# Side-chain substitutions in a minibinder for a DUF2188 protein

The target is a DUF2188 domain-containing protein from Telmatospirillum.

Target sequence: MPASDWKTITTDDYAADGISTVERAEFGRSTVDIFPCPQNKGKWKYVIDGKVWGWSDDRESAMRDAEVNGWDSEANTLYGRHMRP

Starting minibinder: MLTPAERLVELTMQLVDLLIKAANGEMSIKEVNQKANALFEEMQTEVGKMPEKDKEAAQRIVNGTAKYFNKKLDKIEALLQ

Here is the predicted structure of the unmutated complex.
Amino acid sequence: MPASDWKTITTDDYAADGISTVERAEFGRSTVDIFPCPQNKGKWKYVIDGKVWGWSDDRESAMRDAEVNGWDSEANTLYGRHMRP
Amino acid sequence: MLTPAERLVELTMQLVDLLIKAANGEMSIKEVNQKANALFEEMQTEVGKMPEKDKEAAQRIVNGTAKYFNKKLDKIEALLQ
Repeated sequence: MPASDWKTITTDDYAADGISTVERAEFGRSTVDIFPCPQNKGKWKYVIDGKVWGWSDDRESAMRDAEVNGWDSEANTLYGRHMRP
Repeated sequence: MLTPAERLVELTMQLVDLLIKAANGEMSIKEVNQKANALFEEMQTEVGKMPEKDKEAAQRIVNGTAKYFNKKLDKIEALLQ
């Protein structure tokens, strides 16, 4: 299951958000983090390669949105363009 | 005092300014990204102030704006390297 590829990570990267743990996955060359948004109750923030990308209505939506956009990120797209047969 | 919708427009114009600075080499990609992330947070705050009936559409605008910005910034970064 794609959901089993997510790991809970303790990190300082989101201290400004008031968050010390995130759920992290990797999709190709992109690293994606999701976590509940303290400023926007019920929303989950997704961050791709250190860039805020958006907010989703729940954890599962954030996982889906983050995966789609992680694969569609420029890190994957630009690099994949050079590596395509 | 600006309405939440007017604030989103203002914040979008600030994002455009950041892209110009990145493209011109006036600001590092790292600093541009840090400032842009803060602006996206401000946009999200404005979504929270909107009537419930408008929040879904506003959320899609914020997410779409962040996606567009991040893809443009990545292209600028690649061209500078």

Every structure and every effect on binding described here comes from computation, not from experiment.

## 1. Asn37 to Gln and Gln44 to Tyr

Changing Asn37 to Gln and Gln44 to Tyr, both in the binder's second helix, is predicted to weaken binding sharply. In the starting design, Asn37 hydrogen-bonds to the backbone of target Gly50 and Val52, while Gln44 rests against target Asn40 and Trp55. The variant has no reliable modelled pose. A longer amide might overshoot those backbone groups, or the ring might not fit, but the effects cannot be separated.

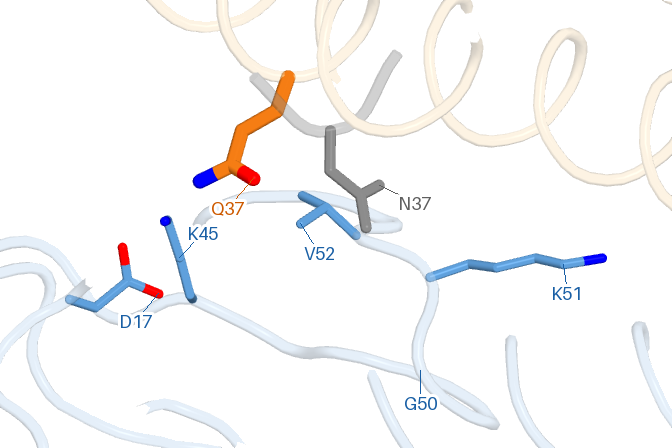
Binder Asn37 to Gln near target Gly50, Lys51 and Val52, with the old side chain in gray, the new one in orange and target residues in blue. Only one of the repeated predictions is pictured each time, with dashes for its possible hydrogen bonds; the discussion ignores those that don't recur across predictions.

## 2. Asn63 to Asp

With Asn63 changed to Asp in the binder's third helix, predicted binding is greatly reduced. Asn63 lies against target Gly54 and hydrogen-bonds to the backbone of Trp55, whereas the variant finds no convincing placement. Asp has nearly the same shape, so the likely problem is its charge or its lack of a side-chain hydrogen-bond donor.

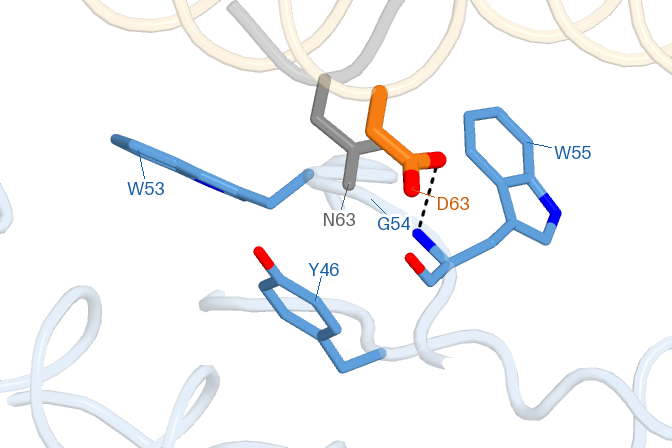
Binder Asn63 to Asp, beside target Trp53, Gly54 and Trp55.

## 3. Gln59 to Asn

Shortening Gln59 to Asn, also in the third helix, is predicted to diminish binding. Gln59 only grazes target Lys43 and Trp55, while Asn packs against Lys43 and hydrogen-bonds to the Trp55 backbone. Meanwhile, binder Glu41 trades its contact with Trp55 for one with target Gln39. The apparent gains at position 59 leave the decline without a clear explanation.

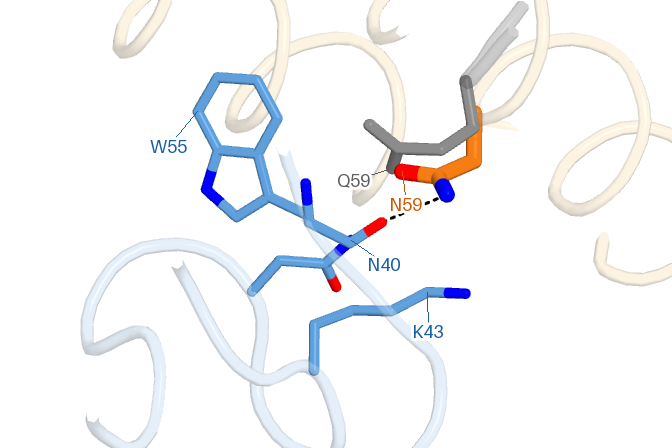
Binder Gln59 to Asn, with target Asn40, Lys43 and Trp55.

## 4. Ala66 to Leu

Replacing Ala66 with Leu is predicted to weaken binding severely. The alanine's methyl group sits against target Trp53, and with leucine the complex can no longer be modelled with confidence. The third helix probably lies too close to the target strand here to admit a branched side chain.

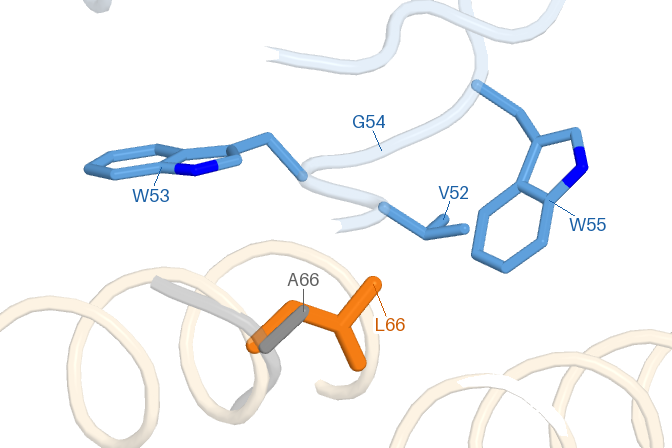
Binder Ala66 to Leu, next to target Val52 through Trp55.

## 5. Glu41 to His and Gln59 to Met

When Glu41 becomes His and Gln59 becomes Met, predicted binding is reduced. Glu41 forms a salt bridge with target Lys45 and touches Trp55, though it also sits near the like-charged Asp17. His makes only glancing contacts, while Met59 settles against Trp55.

The whole binder shifts. Its Gln44 gains a hydrogen bond to Lys45, but its Phe40 leaves Trp55 and its Lys67 loses a hydrogen bond to target Asn69. Neither substitution can be blamed alone.

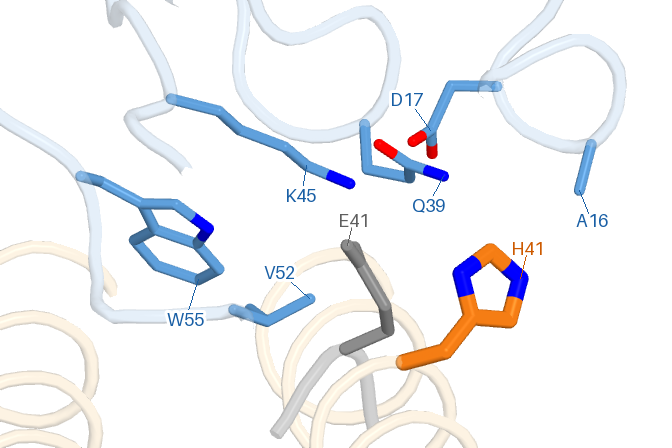
Binder Glu41 to His, among target Asp17, Gln39, Lys45 and Trp55.

## 6. Asn70 to Leu

Substituting Leu for Asn70 is predicted to diminish binding greatly. From the third helix, Asn70 fits against target Lys51 and Trp53 and hydrogen-bonds to the Val52 backbone. No dependable pose emerges for the variant. Leucine is similar in size but cannot make that bond, so it may leave a buried backbone group without a partner.

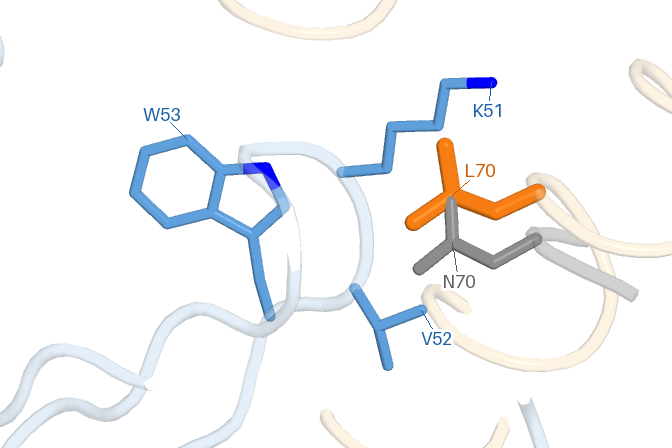
Binder Asn70 to Leu, facing target Lys51, Val52 and Trp53.

## 7. Phe40 to Leu

Changing Phe40 to Leu in the second helix is predicted to strengthen binding. Both side chains pack against target Val52 and Trp55, and binder Gln59 now rests on Trp55 too. Perhaps the smaller hydrophobic group lets the helices sit more comfortably on this patch. The variant replaces the starting sequence as the best design so far.

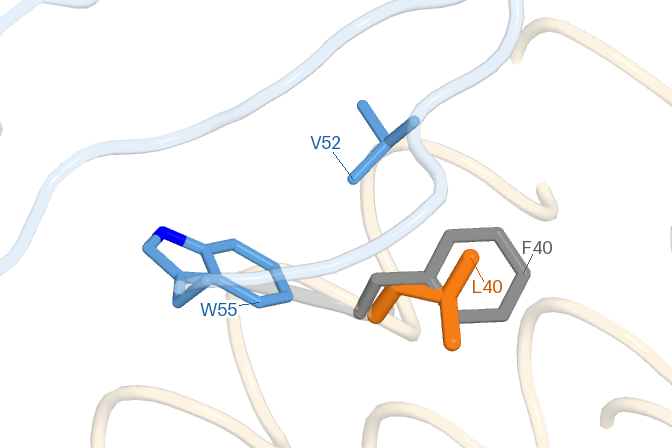
Binder Phe40 to Leu, against target Val52 and Trp55.

## 8. Lys75 to Arg

Swapping Lys75 for Arg leaves predicted binding essentially unchanged. Lysine brushes target Glu74, and arginine brushes target Leu78 instead. Elsewhere, binder Asn33 gains contact with target Lys51 and binder Gln59 loses its packing on Trp55. A conservative change at the rim seems to matter little, and Lys75 stays.

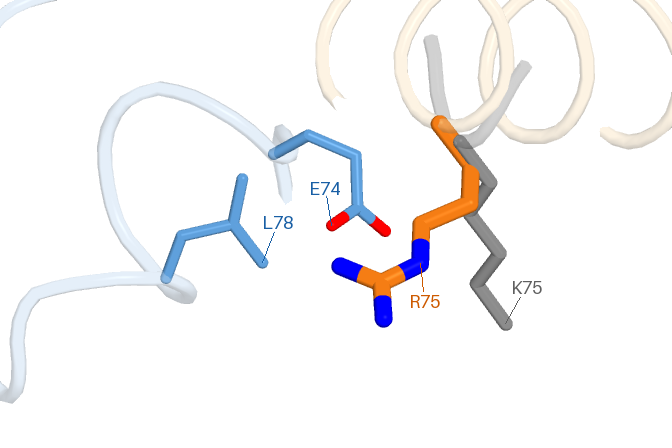
Binder Lys75 to Arg, near target Glu74 and Leu78.

## 9. Asn33 to Glu and Asp74 to Asn

Together, Asn33 to Glu and Asp74 to Asn are predicted to boost binding. In the second helix, position 33 gives up a hydrogen bond to the backbone of target Gly50 and lies against Lys51. In the third, position 74 exchanges a salt bridge with Lys51 for a hydrogen bond and stops pressing on target Glu74. Binder Gln59 also loses its packing on Trp55.

Moving the negative charge may ease repulsion from target Glu74 while keeping Lys51 partnered, though the credit belongs to the pair. Both substitutions join Leu40 in the best design so far.

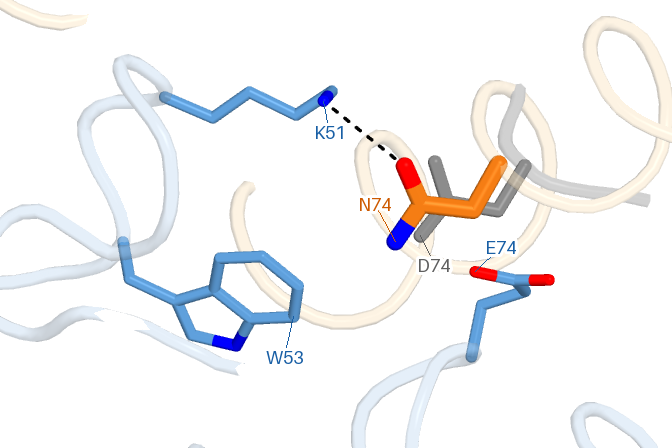
Binder Asp74 to Asn, with target Lys51, Trp53 and Glu74.

## 10. Val47 to Ile

Enlarging Val47 to Ile in the second helix is predicted to weaken binding substantially. Valine has no consistent contact with the target, and isoleucine only skims target Asn40. These contacts do not account for so large a loss.

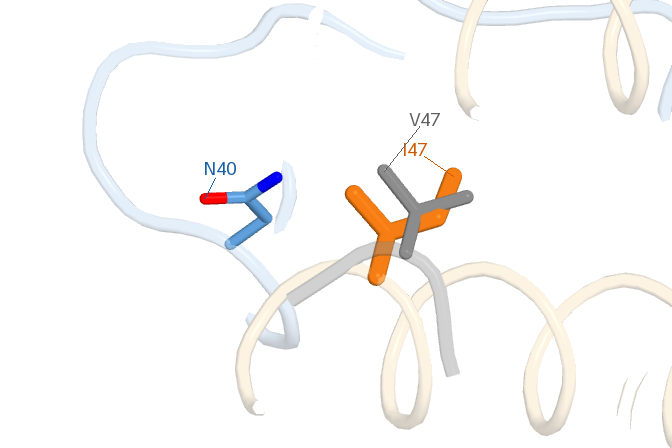
Binder Val47 to Ile, near target Asn40.

## 11. Leu73 to Val

With Leu73 changed to Val in the third helix, predicted binding is about the same. Leucine has just a faint contact with target Lys51, so losing it apparently costs little. Leu73 is retained.

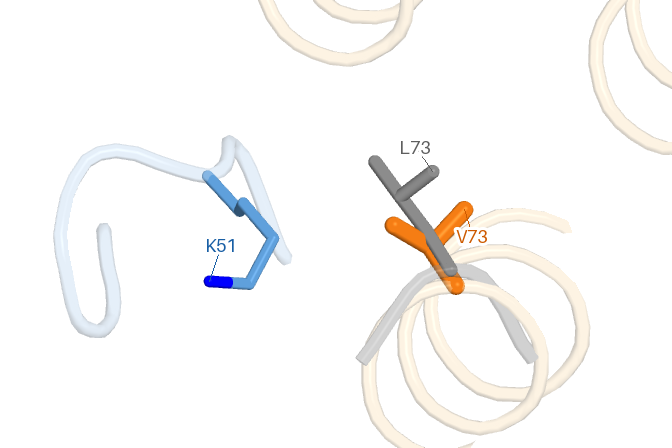
Binder Leu73 to Val, near target Lys51.

## 12. Asn63 to Arg and Glu77 to Asp

Combining Asn63 to Arg with Glu77 to Asp is predicted to diminish binding drastically, and the pose becomes uncertain. Glu77 hardly reaches target Lys51, whereas Asn63 is bonded to the Trp55 backbone. Given variant 2, losing that small neutral amide is the likelier cause, although the pairing prevents a firm conclusion.

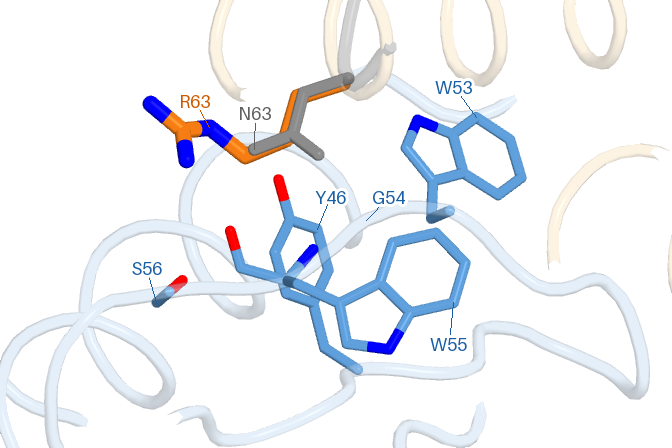
Binder Asn63 to Arg, overlaid on the earlier design's pose, beside target Trp53, Gly54 and Trp55.

## 13. Glu41 to Asn

Predicted binding is improved when Glu41 becomes Asn. The salt bridge to target Lys45 gives way to a hydrogen bond, and the side chain packs on Gln39 rather than Trp55. Binder Gln44 also gains contact with Gln39, and binder Lys71 with Trp53.

Asn plausibly removes repulsion from target Asp17 while still engaging Lys45, something His scarcely does in variant 5. Asn41 is carried into the best design so far.

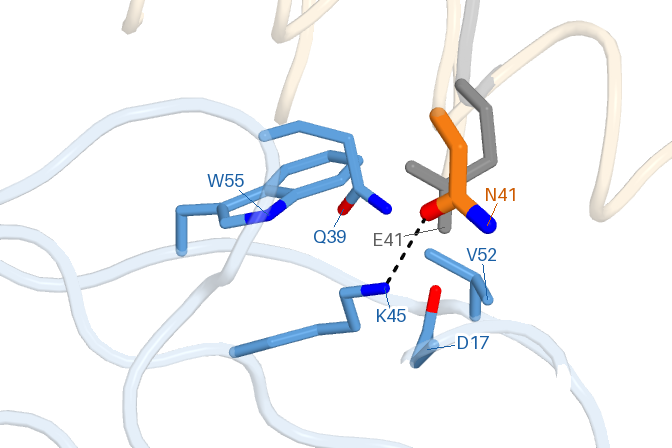
Binder Glu41 to Asn, among target Asp17, Gln39 and Lys45.

## 14. Asn41 to Tyr

Changing the new Asn41 to Tyr is predicted to weaken binding considerably. Asn fits against target Gln39 and bonds to Lys45, but the tyrosine variant has no trustworthy pose. Removing the charge is evidently not enough: the site seems to need a compact polar group.

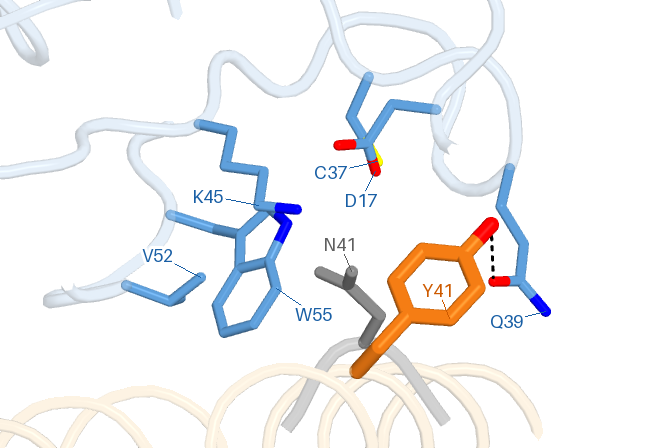
Binder Asn41 to Tyr, with target Asp17, Gln39, Lys45 and Trp55.

## 15. Glu33 to Gln

Replacing Glu33 with Gln has no appreciable effect on predicted binding. In the best design so far, Glu33 both packs against target Lys51 and forms a salt bridge with it. Gln keeps the packing and hydrogen-bonds to the Gly50 backbone, which may offset the lost bridge. Glu33 stays, though its charge appears dispensable.

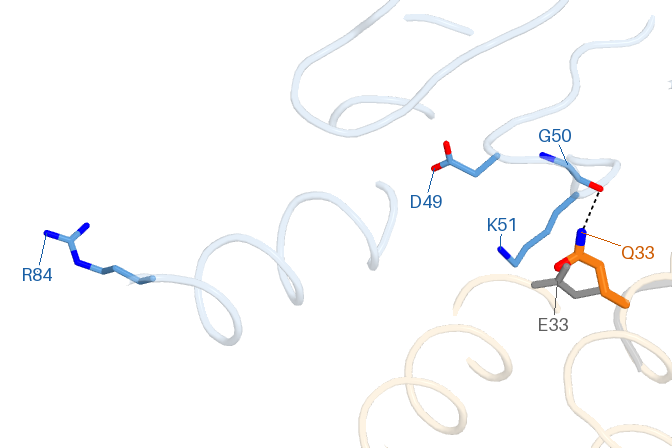
Binder Glu33 to Gln, beside target Gly50 and Lys51.

## 16. Leu40 to Phe

Returning Leu40 to Phe is predicted to diminish binding sharply. By now leucine packs only on target Val52, while phenylalanine also reaches Trp55, so lost contact is not the explanation. As in variant 7, the smaller side chain is preferred, possibly because the ring crowds the interface.

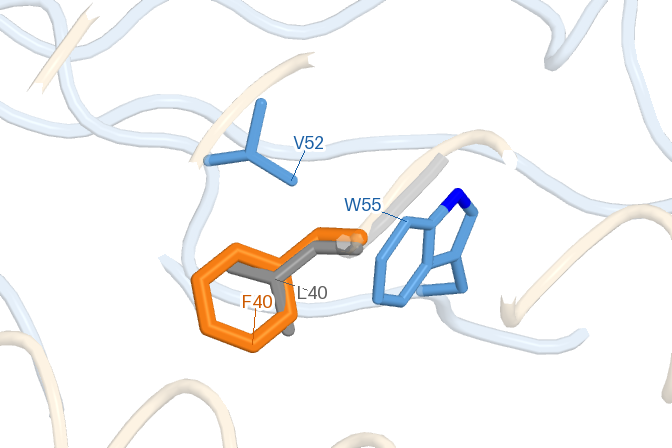
Binder Leu40 to Phe, against target Val52 and Trp55.

## The final design

The best design overall is variant 13, which carries Asn33 to Glu, Phe40 to Leu, Glu41 to Asn and Asp74 to Asn. Its interface is modelled with confidence, and its predicted binding is greatly improved over the start.

Final sequence: MLTPAERLVELTMQLVDLLIKAANGEMSIKEVEQKANALLNEMQTEVGKMPEKDKEAAQRIVNGTAKYFNKKLNKIEALLQ

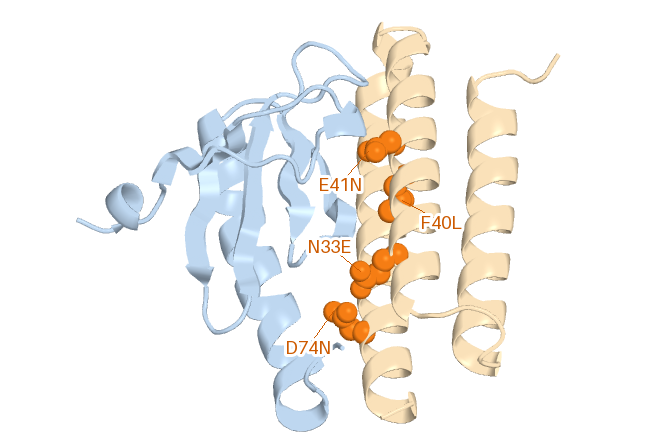
The final complex, with the target in pale blue, the binder in pale orange and the side chains that differ from the start as orange spheres.

## What this target wants

The predictions favor a binder whose second and third helices lie along the target's Gly50 to Trp55 stretch, with short, neutral amides bonding to its backbone. Binder Asn37, Asn63 and Asn70 fill that role. Each variant that alters one loses its pose, although position 37 is only tested in a pair.

Against target Val52 and Trp53, modest hydrophobic side chains fare best: Leu rather than Phe at binder position 40, and Ala rather than Leu at 66. Binder Gln44 and Val62 cover Trp55, while binder Lys67 and Lys71 form salt bridges with target Asp72.

Where a target lysine has an acidic neighbor, the models favor a neutral partner. Binder Asn41 suits Lys45 beside Asp17 and, on less direct evidence, binder Asn74 suits Lys51 beside target Glu74. Binder position 33 accepts Glu or Gln, and positions 73 and 75 tolerate the conservative changes tried.

The predictions argue against extra bulk at binder positions 40, 41, 47 and 66, charge at 63, a hydrophobic residue at 70 and shortening Gln59. On this surface, a close fit appears to matter more than added contact.